The starting design was a 91-residue minibinder against a DUF1877 domain-containing protein from Mycobacteriales, of which the sequence here may be just one domain.

Target: MGIRYYAYALQPNDVAAARRDPYPFMSDDPFMDAWGQPECPDSLYLDKAWRELQHVFAGKDGNNCPRVALELVKGKVTLVGDGQHRGFVQVLPPEVVKSIAKDIALVEPVDDATIKEAFPNSNADYVNEFLGRAQRFTTGLARQGLGLVYAIQ

Starting binder: SPRPLSEEEKRRALRIFAIEVVKMLRKKSPALGDFMYYQLKYFVEAGVDLKEALKEVLRVIKEKGKSEEDIDLMRDALVRAVLRVEKELRQ

Modelled complex:
């Protein structure tokens, strides 16, 4: 099942509205908008790498507190029977985005052995590409004082 | 600092993209690999820009009545091929 991560910039004045109903602030065709449209708005696409990033941000052995950056990808998909699933949607206000941006900027690229230990079918080049995208996106939003809405669906 | 791509580099990028997509798909589903080969062959022959080709392929795979599982396999191949091209062009 293809469950992918999509995030979209939010103006500060839209945070309350997005919390009540996030879908007007999100794409109707998120995969197409991430890859197919040259005028794509400020958005972040992490593909299926959100699971690896959860692992990276949660800490290696559970003795460490999770990083603040985990708030960017902190979600789970709920099975609803018959092989179907319910996606996860979260709205992050500007102050949380700023905290994420500060923390994620300090995250070093992961090595391949570390990724393959937890995700044998993944690799460091894949994870680090999306880590870099997340770093640039959150830095950009923090500079503009923006929030975001994200979906894992 | 990366420079703008020449027309030759743009055409090479599209060819690398098409080869990688078909290669990855044939490992999972020979039928999907063949389907995608014929879709991408026409874009390569026409010399369209990679982003334009990707946009049109994404429309085609949604419109052709493929299962959600098949669409996901094709999407995975398309994403990984774009990442491969971007990596090659950075070098």
């Amino acid at each position: 099942m293809g469950i992918r991560y999509y995030a979209y910039a939010l103006q500060p004045n839209d945070v309350a509205a997005a919390r009540r109903d996030p879908y007007p602030f999100m794409s109707d065709d998120p995969f197409m908008d991430a890859w197919g449209q040259p005028e794509c708005p400020d958005s972040l696409y992490l593909d299926k790498a959100w699971r690896e990033l959860q692992h990276v941000f949660a800490g290696k052995d559970g003795n460490n507190c999770p990083r603040v950056a985990l708030e960017l990808v902190k979600g789970k998909v709920t099975l609803v029977g018959d092989g179907q699933h319910r996606g996860f949607v979260q709205v992050l206000p500007p102050e949380v985005v700023k905290s994420i941006a500060k923390d994620i900027a300090l995250v070093e690229p992961v090595d391949d052995a570390t990724i393959k230990e937890a995700f044998p079918n993944s690799n460091a080049d894949y994870v680090n590409e999306f880590l870099g995208r997340a770093q640039r996106f959150t830095t950009g939003l923090a500079r503009q004082g923006l929030g975001l809405v994200y979906a894992i669906q | 600092s990366p420079r703008p791509l020449s027309e030759e580099e743009k055409r090479r990028a599209l060819r690398i993209f098409a080869i990688e997509v078909v290669k990855m798909l044939r490992k999972k589903s020979p039928a999907l690999g063949d389907f995608m080969y014929y879709q991408l062959k026409y874009f390569v022959e026409a010399g369209v820009d990679l982003k334009e080709a990707l946009k049109e392929v994404l429309r085609v795979i949604k419109e052709k009545g493929k299962s959600e599982e098949d669409i996901d396999l094709m999407r995975d191949a398309l994403v990984r091929a774009v990442l491969r091209v971007e990596k090659e062009l950075r070098q």

The binder sat on the target through helices 3 and 4. Its L54, L58, V79 and V82 covered a hydrophobic patch around target F31, M32 and W35, while L83 lay against target Y126, E129 and F130. Salt bridges flanked this core: binder D72 and D76 with target R4 and K48, binder K62 with target D29, and binder E86, K87 and R90 with target R133, D125 and E129, respectively.

All structures and binding effects described here are computed predictions, not experimental measurements.

## Variant 1: V79F

V79F made the modelled interaction much weaker. Binder V79 had nestled among target F31, W35, Y45 and D47, and with phenylalanine there was no reliable pose. The ring was probably too large for this enclosed spot.

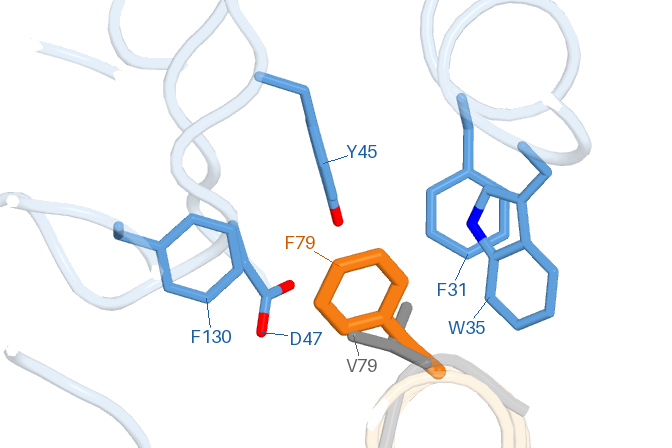
V79F near target F31, W35, Y45, D47 and F130, with the old side chain gray, the new one orange and target residues blue. These views use one predicted model apiece and draw its polar contacts as dashes; only those that persist from model to model count as bonds in the text.

## Variant 2: I71V

With I71V, the modelled interaction was essentially unchanged. Neither side chain at this helix 4 position touched the target consistently, which may be why losing a methyl group mattered little.

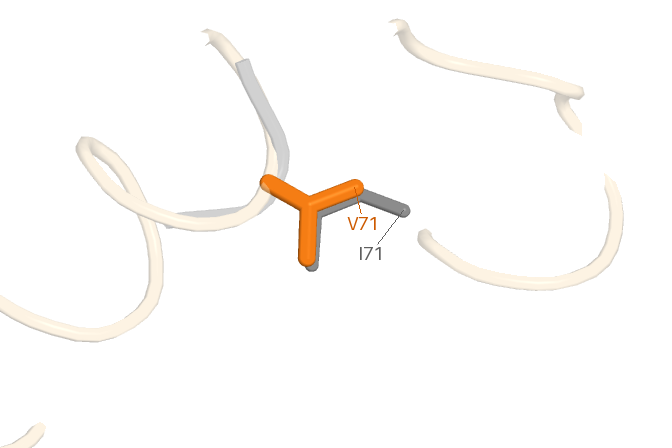
I71V, with no target residue close enough to draw.

## Variant 3: D76R

D76R left the modelled interaction far weaker. The binder's aspartate had paired with target R4 and K48, despite lying near D47, and the variant could not be placed with confidence. Arginine would bring both extra length and a positive charge to those basic residues.

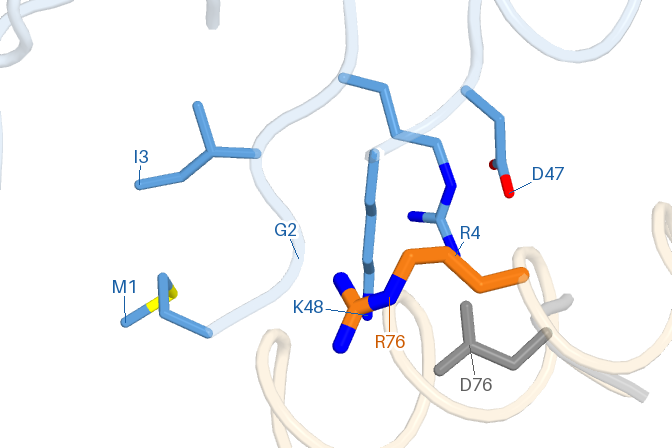
D76R laid onto the earlier design's pose, beside target M1, G2, I3, R4, D47 and K48.

## Variant 4: D76E

The modelled interaction also weakened sharply with D76E. Glutamate kept the charge, yet no dependable pose emerged. Together, the substitutions at 76 suggested that bridging target R4 and K48 took aspartate's short reach as well as its charge.

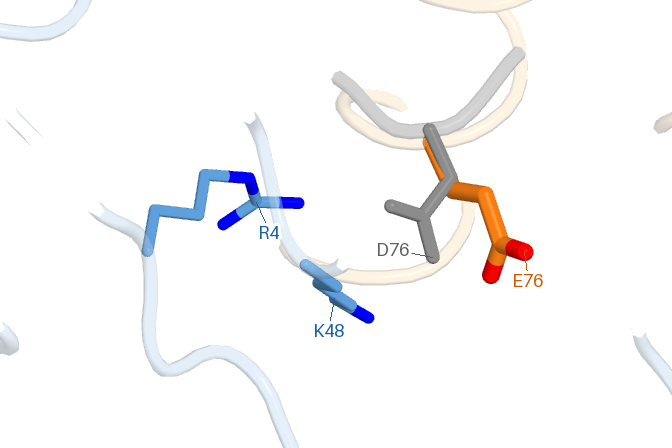
D76E beside target R4 and K48.

## Variant 5: K55Y

K55Y made no real difference to the modelled interaction. The helix 3 lysine had only grazed target M32 and G36, whereas tyrosine rested against both. Binder V79 lost its contact with target Y45, possibly offsetting the gain.

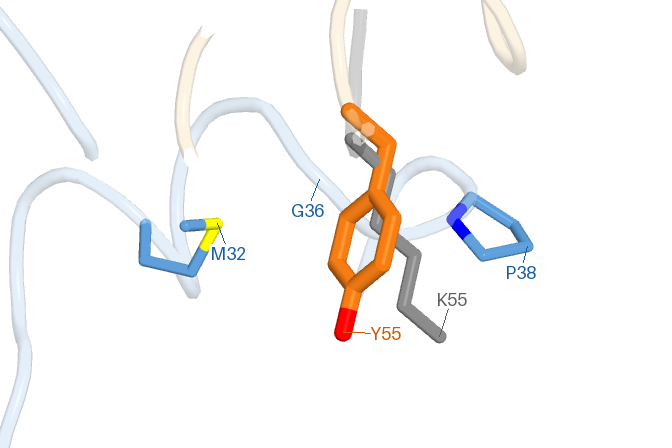
K55Y near target M32, G36 and P38.

## Variant 6: R75E

R75E weakened the modelled interaction. Binder R75 had lain against target R4 and F31. Glutamate kept the F31 contact and formed a salt bridge with R4, but binder V79 came away from target Y45. Arginine's long side chain may have fitted this edge better than a complementary charge did.

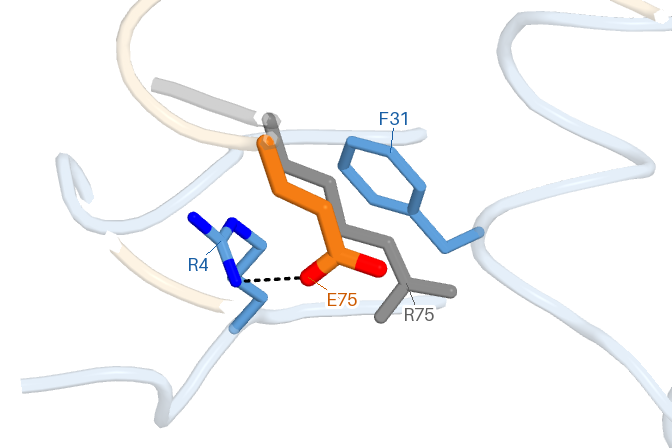
R75E beside target R4 and F31.

## Variant 7: K62M/R75F/R80Y/V82T

K62M/R75F/R80Y/V82T gave a much weaker modelled interaction, and the pose was uncertain. The substitutions removed the charge that paired with target D29, put rings beside target F31 and Y126, and set a hydroxyl against target W35. None could be blamed individually.

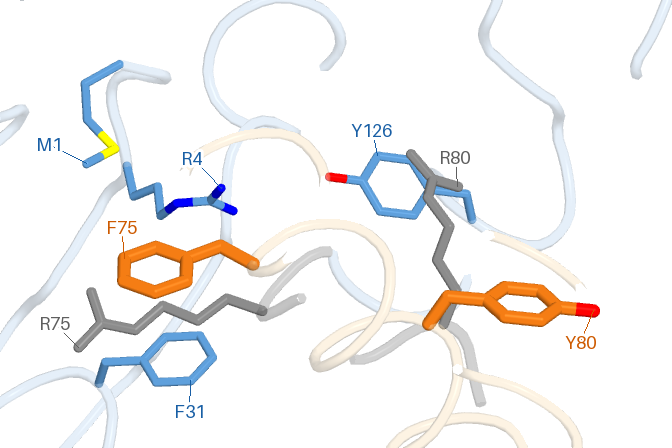
R75F and R80Y, with target M1, R4, F31 and Y126.

## Variant 8: L54K

L54K strengthened the modelled interaction and replaced the starting design as the running best. Leucine had packed against target W35, which lysine only brushed, but binder L78 now reached target F31 and W35. A flexible, polar-tipped residue on helix 3 may have let helix 4 settle onto the aromatic patch.

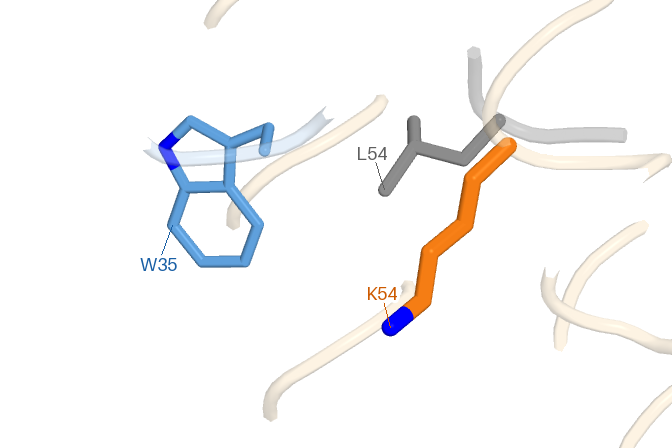
L54K beside target W35.

## Variant 9: R75Y

Adding R75Y to the running best made the modelled interaction much weaker. Tyrosine still touched target F31 but gave up arginine's packing against R4. Relieving that like-charge pairing did not compensate, nor did new hydrogen bonds from binder D72 to target G2 and R4. As with glutamate, the loss of arginine's particular shape was a plausible cause.

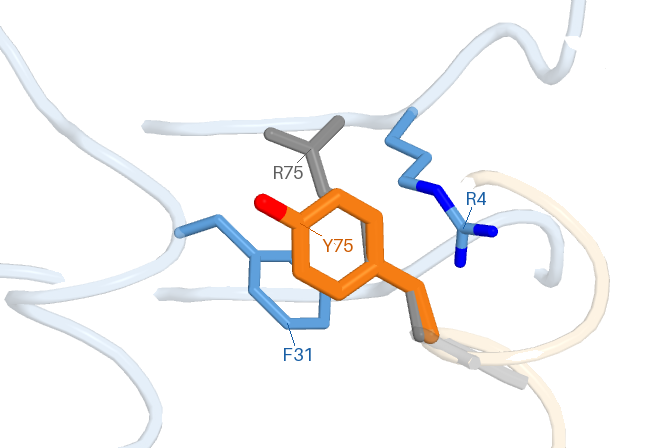
R75Y beside target R4 and F31.

## Variant 10: V82M

The modelled interaction held about level with V82M. Methionine, like valine, lay against target W35, and binder K54 picked up a hydrogen bond to the W35 backbone. There appeared to be room for a longer hydrophobic side chain, but the substitution was not kept at this stage.

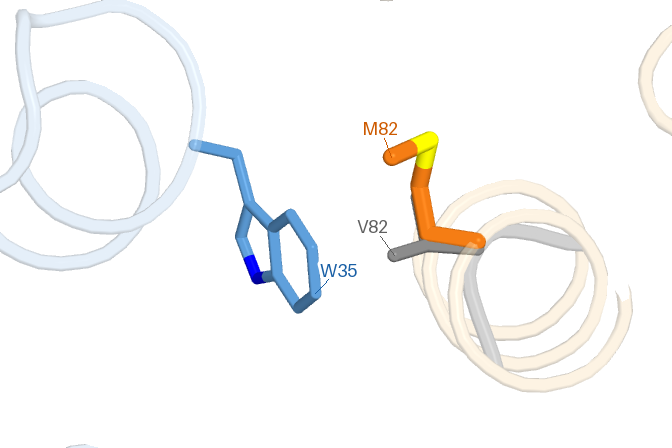
V82M beside target W35.

## Variant 11: K27E/K55R/R75Y/R80H

With K27E/K55R/R75Y/R80H, the modelled interaction became far weaker. Binder position 27 stayed clear of the target, and R55 hydrogen-bonded to the backbone of target G36. However, Y75 lost the packing against target R4, H80 and L83 both left target Y126, and V79 left target F31. R75Y had been very damaging alone and could have accounted for the drop, so the other effects remained unclear.

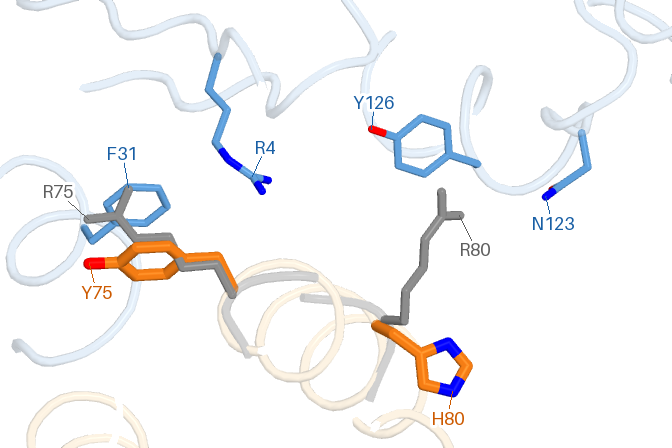
R75Y and R80H, with target R4, F31, N123 and Y126.

## Variant 12: R11K/K51M/R80Y/V82M

R11K/K51M/R80Y/V82M made the modelled interaction stronger, and all four joined K54 in the running best. Binder K51 had made no lasting contact, whereas methionine lay along target loop residues G36, Q37 and P38. Y80 and M82 kept their predecessors' contacts with target Y126 and W35, and position 11 remained off the interface. Nonpolar packing on the loop was a plausible source of the gain, but K51M was never tested alone.

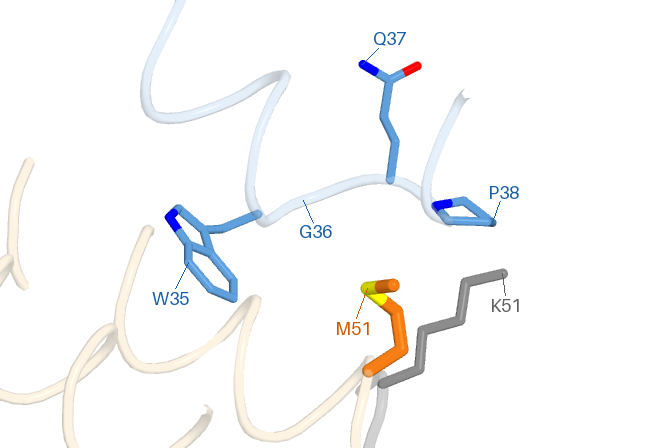
K51M near target W35, G36, Q37 and P38.

## Variant 13: K54R

The modelled interaction grew stronger with K54R, which was carried forward. Where lysine had skimmed target W35, arginine packed against it and hydrogen-bonded to its backbone. A long side chain ending in a flat hydrogen-bond donor seemed to supply both leucine's packing and a polar anchor.

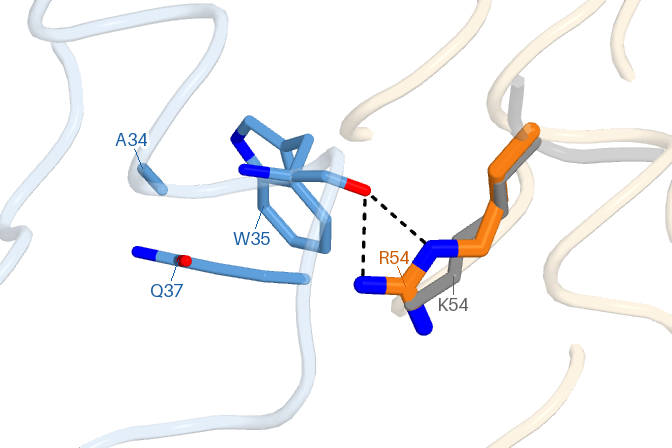
K54R near target A34, W35 and Q37.

## Variant 14: L78M

L78M produced a weaker modelled interaction. In the running best, binder L78 touched target W35, while methionine reached F31 as well. The contacts did not explain the decline.

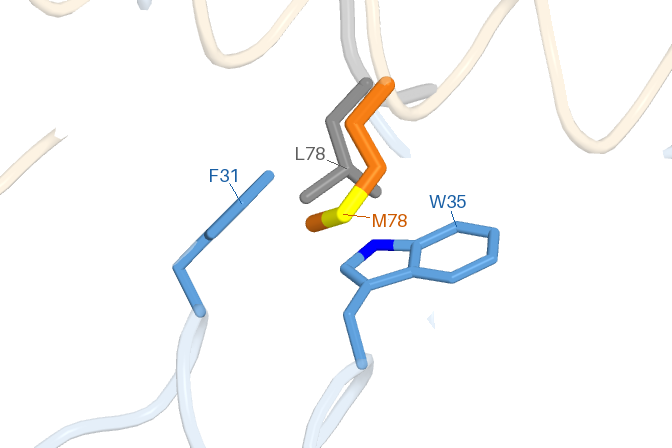
L78M beside target F31 and W35.

## Variant 15: R54A

R54A weakened the modelled interaction greatly. Alanine lost both the packing and the hydrogen bond with target W35, and binder M51 slipped off target Q37, although binder L78 regained target F31. This supported the idea that position 54 needed length to reach the tryptophan.

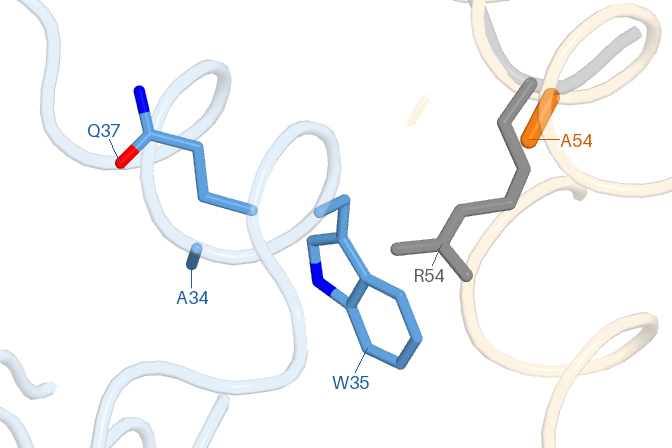
R54A near target A34, W35 and Q37.

## The final design and what the target wants

The overall best was variant 13, carrying R11K/K51M/L54R/R80Y/V82M relative to the start. Its modelled interaction was much stronger than the starting design's, and its interface was predicted with confidence.

Final binder: SPRPLSEEEKKRALRIFAIEVVKMLRKKSPALGDFMYYQLKYFVEAGVDLMEARKEVLRVIKEKGKSEEDIDLMRDALVYAMLRVEKELRQ

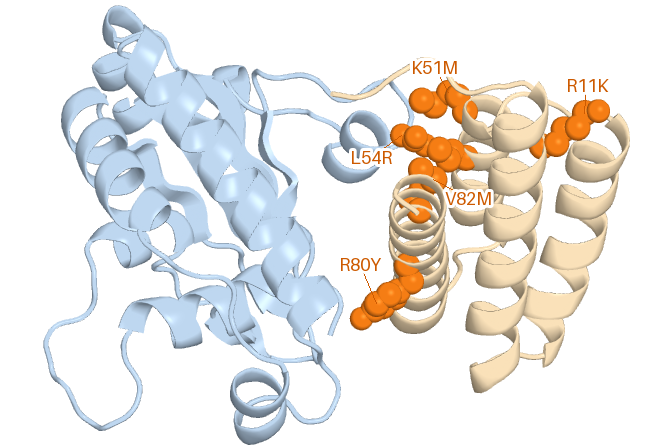
The final complex, with the target pale blue, the binder pale orange and side chains that differ from the start as orange spheres.

The predictions favored a close-fitting hydrophobic core over target F31 and W35, built from binder L58, a leucine at 78, a small valine at 79, and valine or methionine at 82. At its rim, they preferred arginine at binder 54, engaging both the side chain and backbone of target W35. Methionine at 51 on the target's G36–P38 loop and tyrosine at 80 on target Y126 suited the model, though only as part of a combination.

By target R4 and K48, the predictions favored aspartate at binder 76 and arginine at 75. Binder D72, K62, L83, E86, K87 and R90 kept their contacts in the final design but were not tested individually.

The substitutions to avoid, on these predictions, were a bulky ring at binder 79, a longer or positive residue at 76, glutamate or tyrosine at 75, methionine at 78, and a side chain at 54 too short to reach target W35.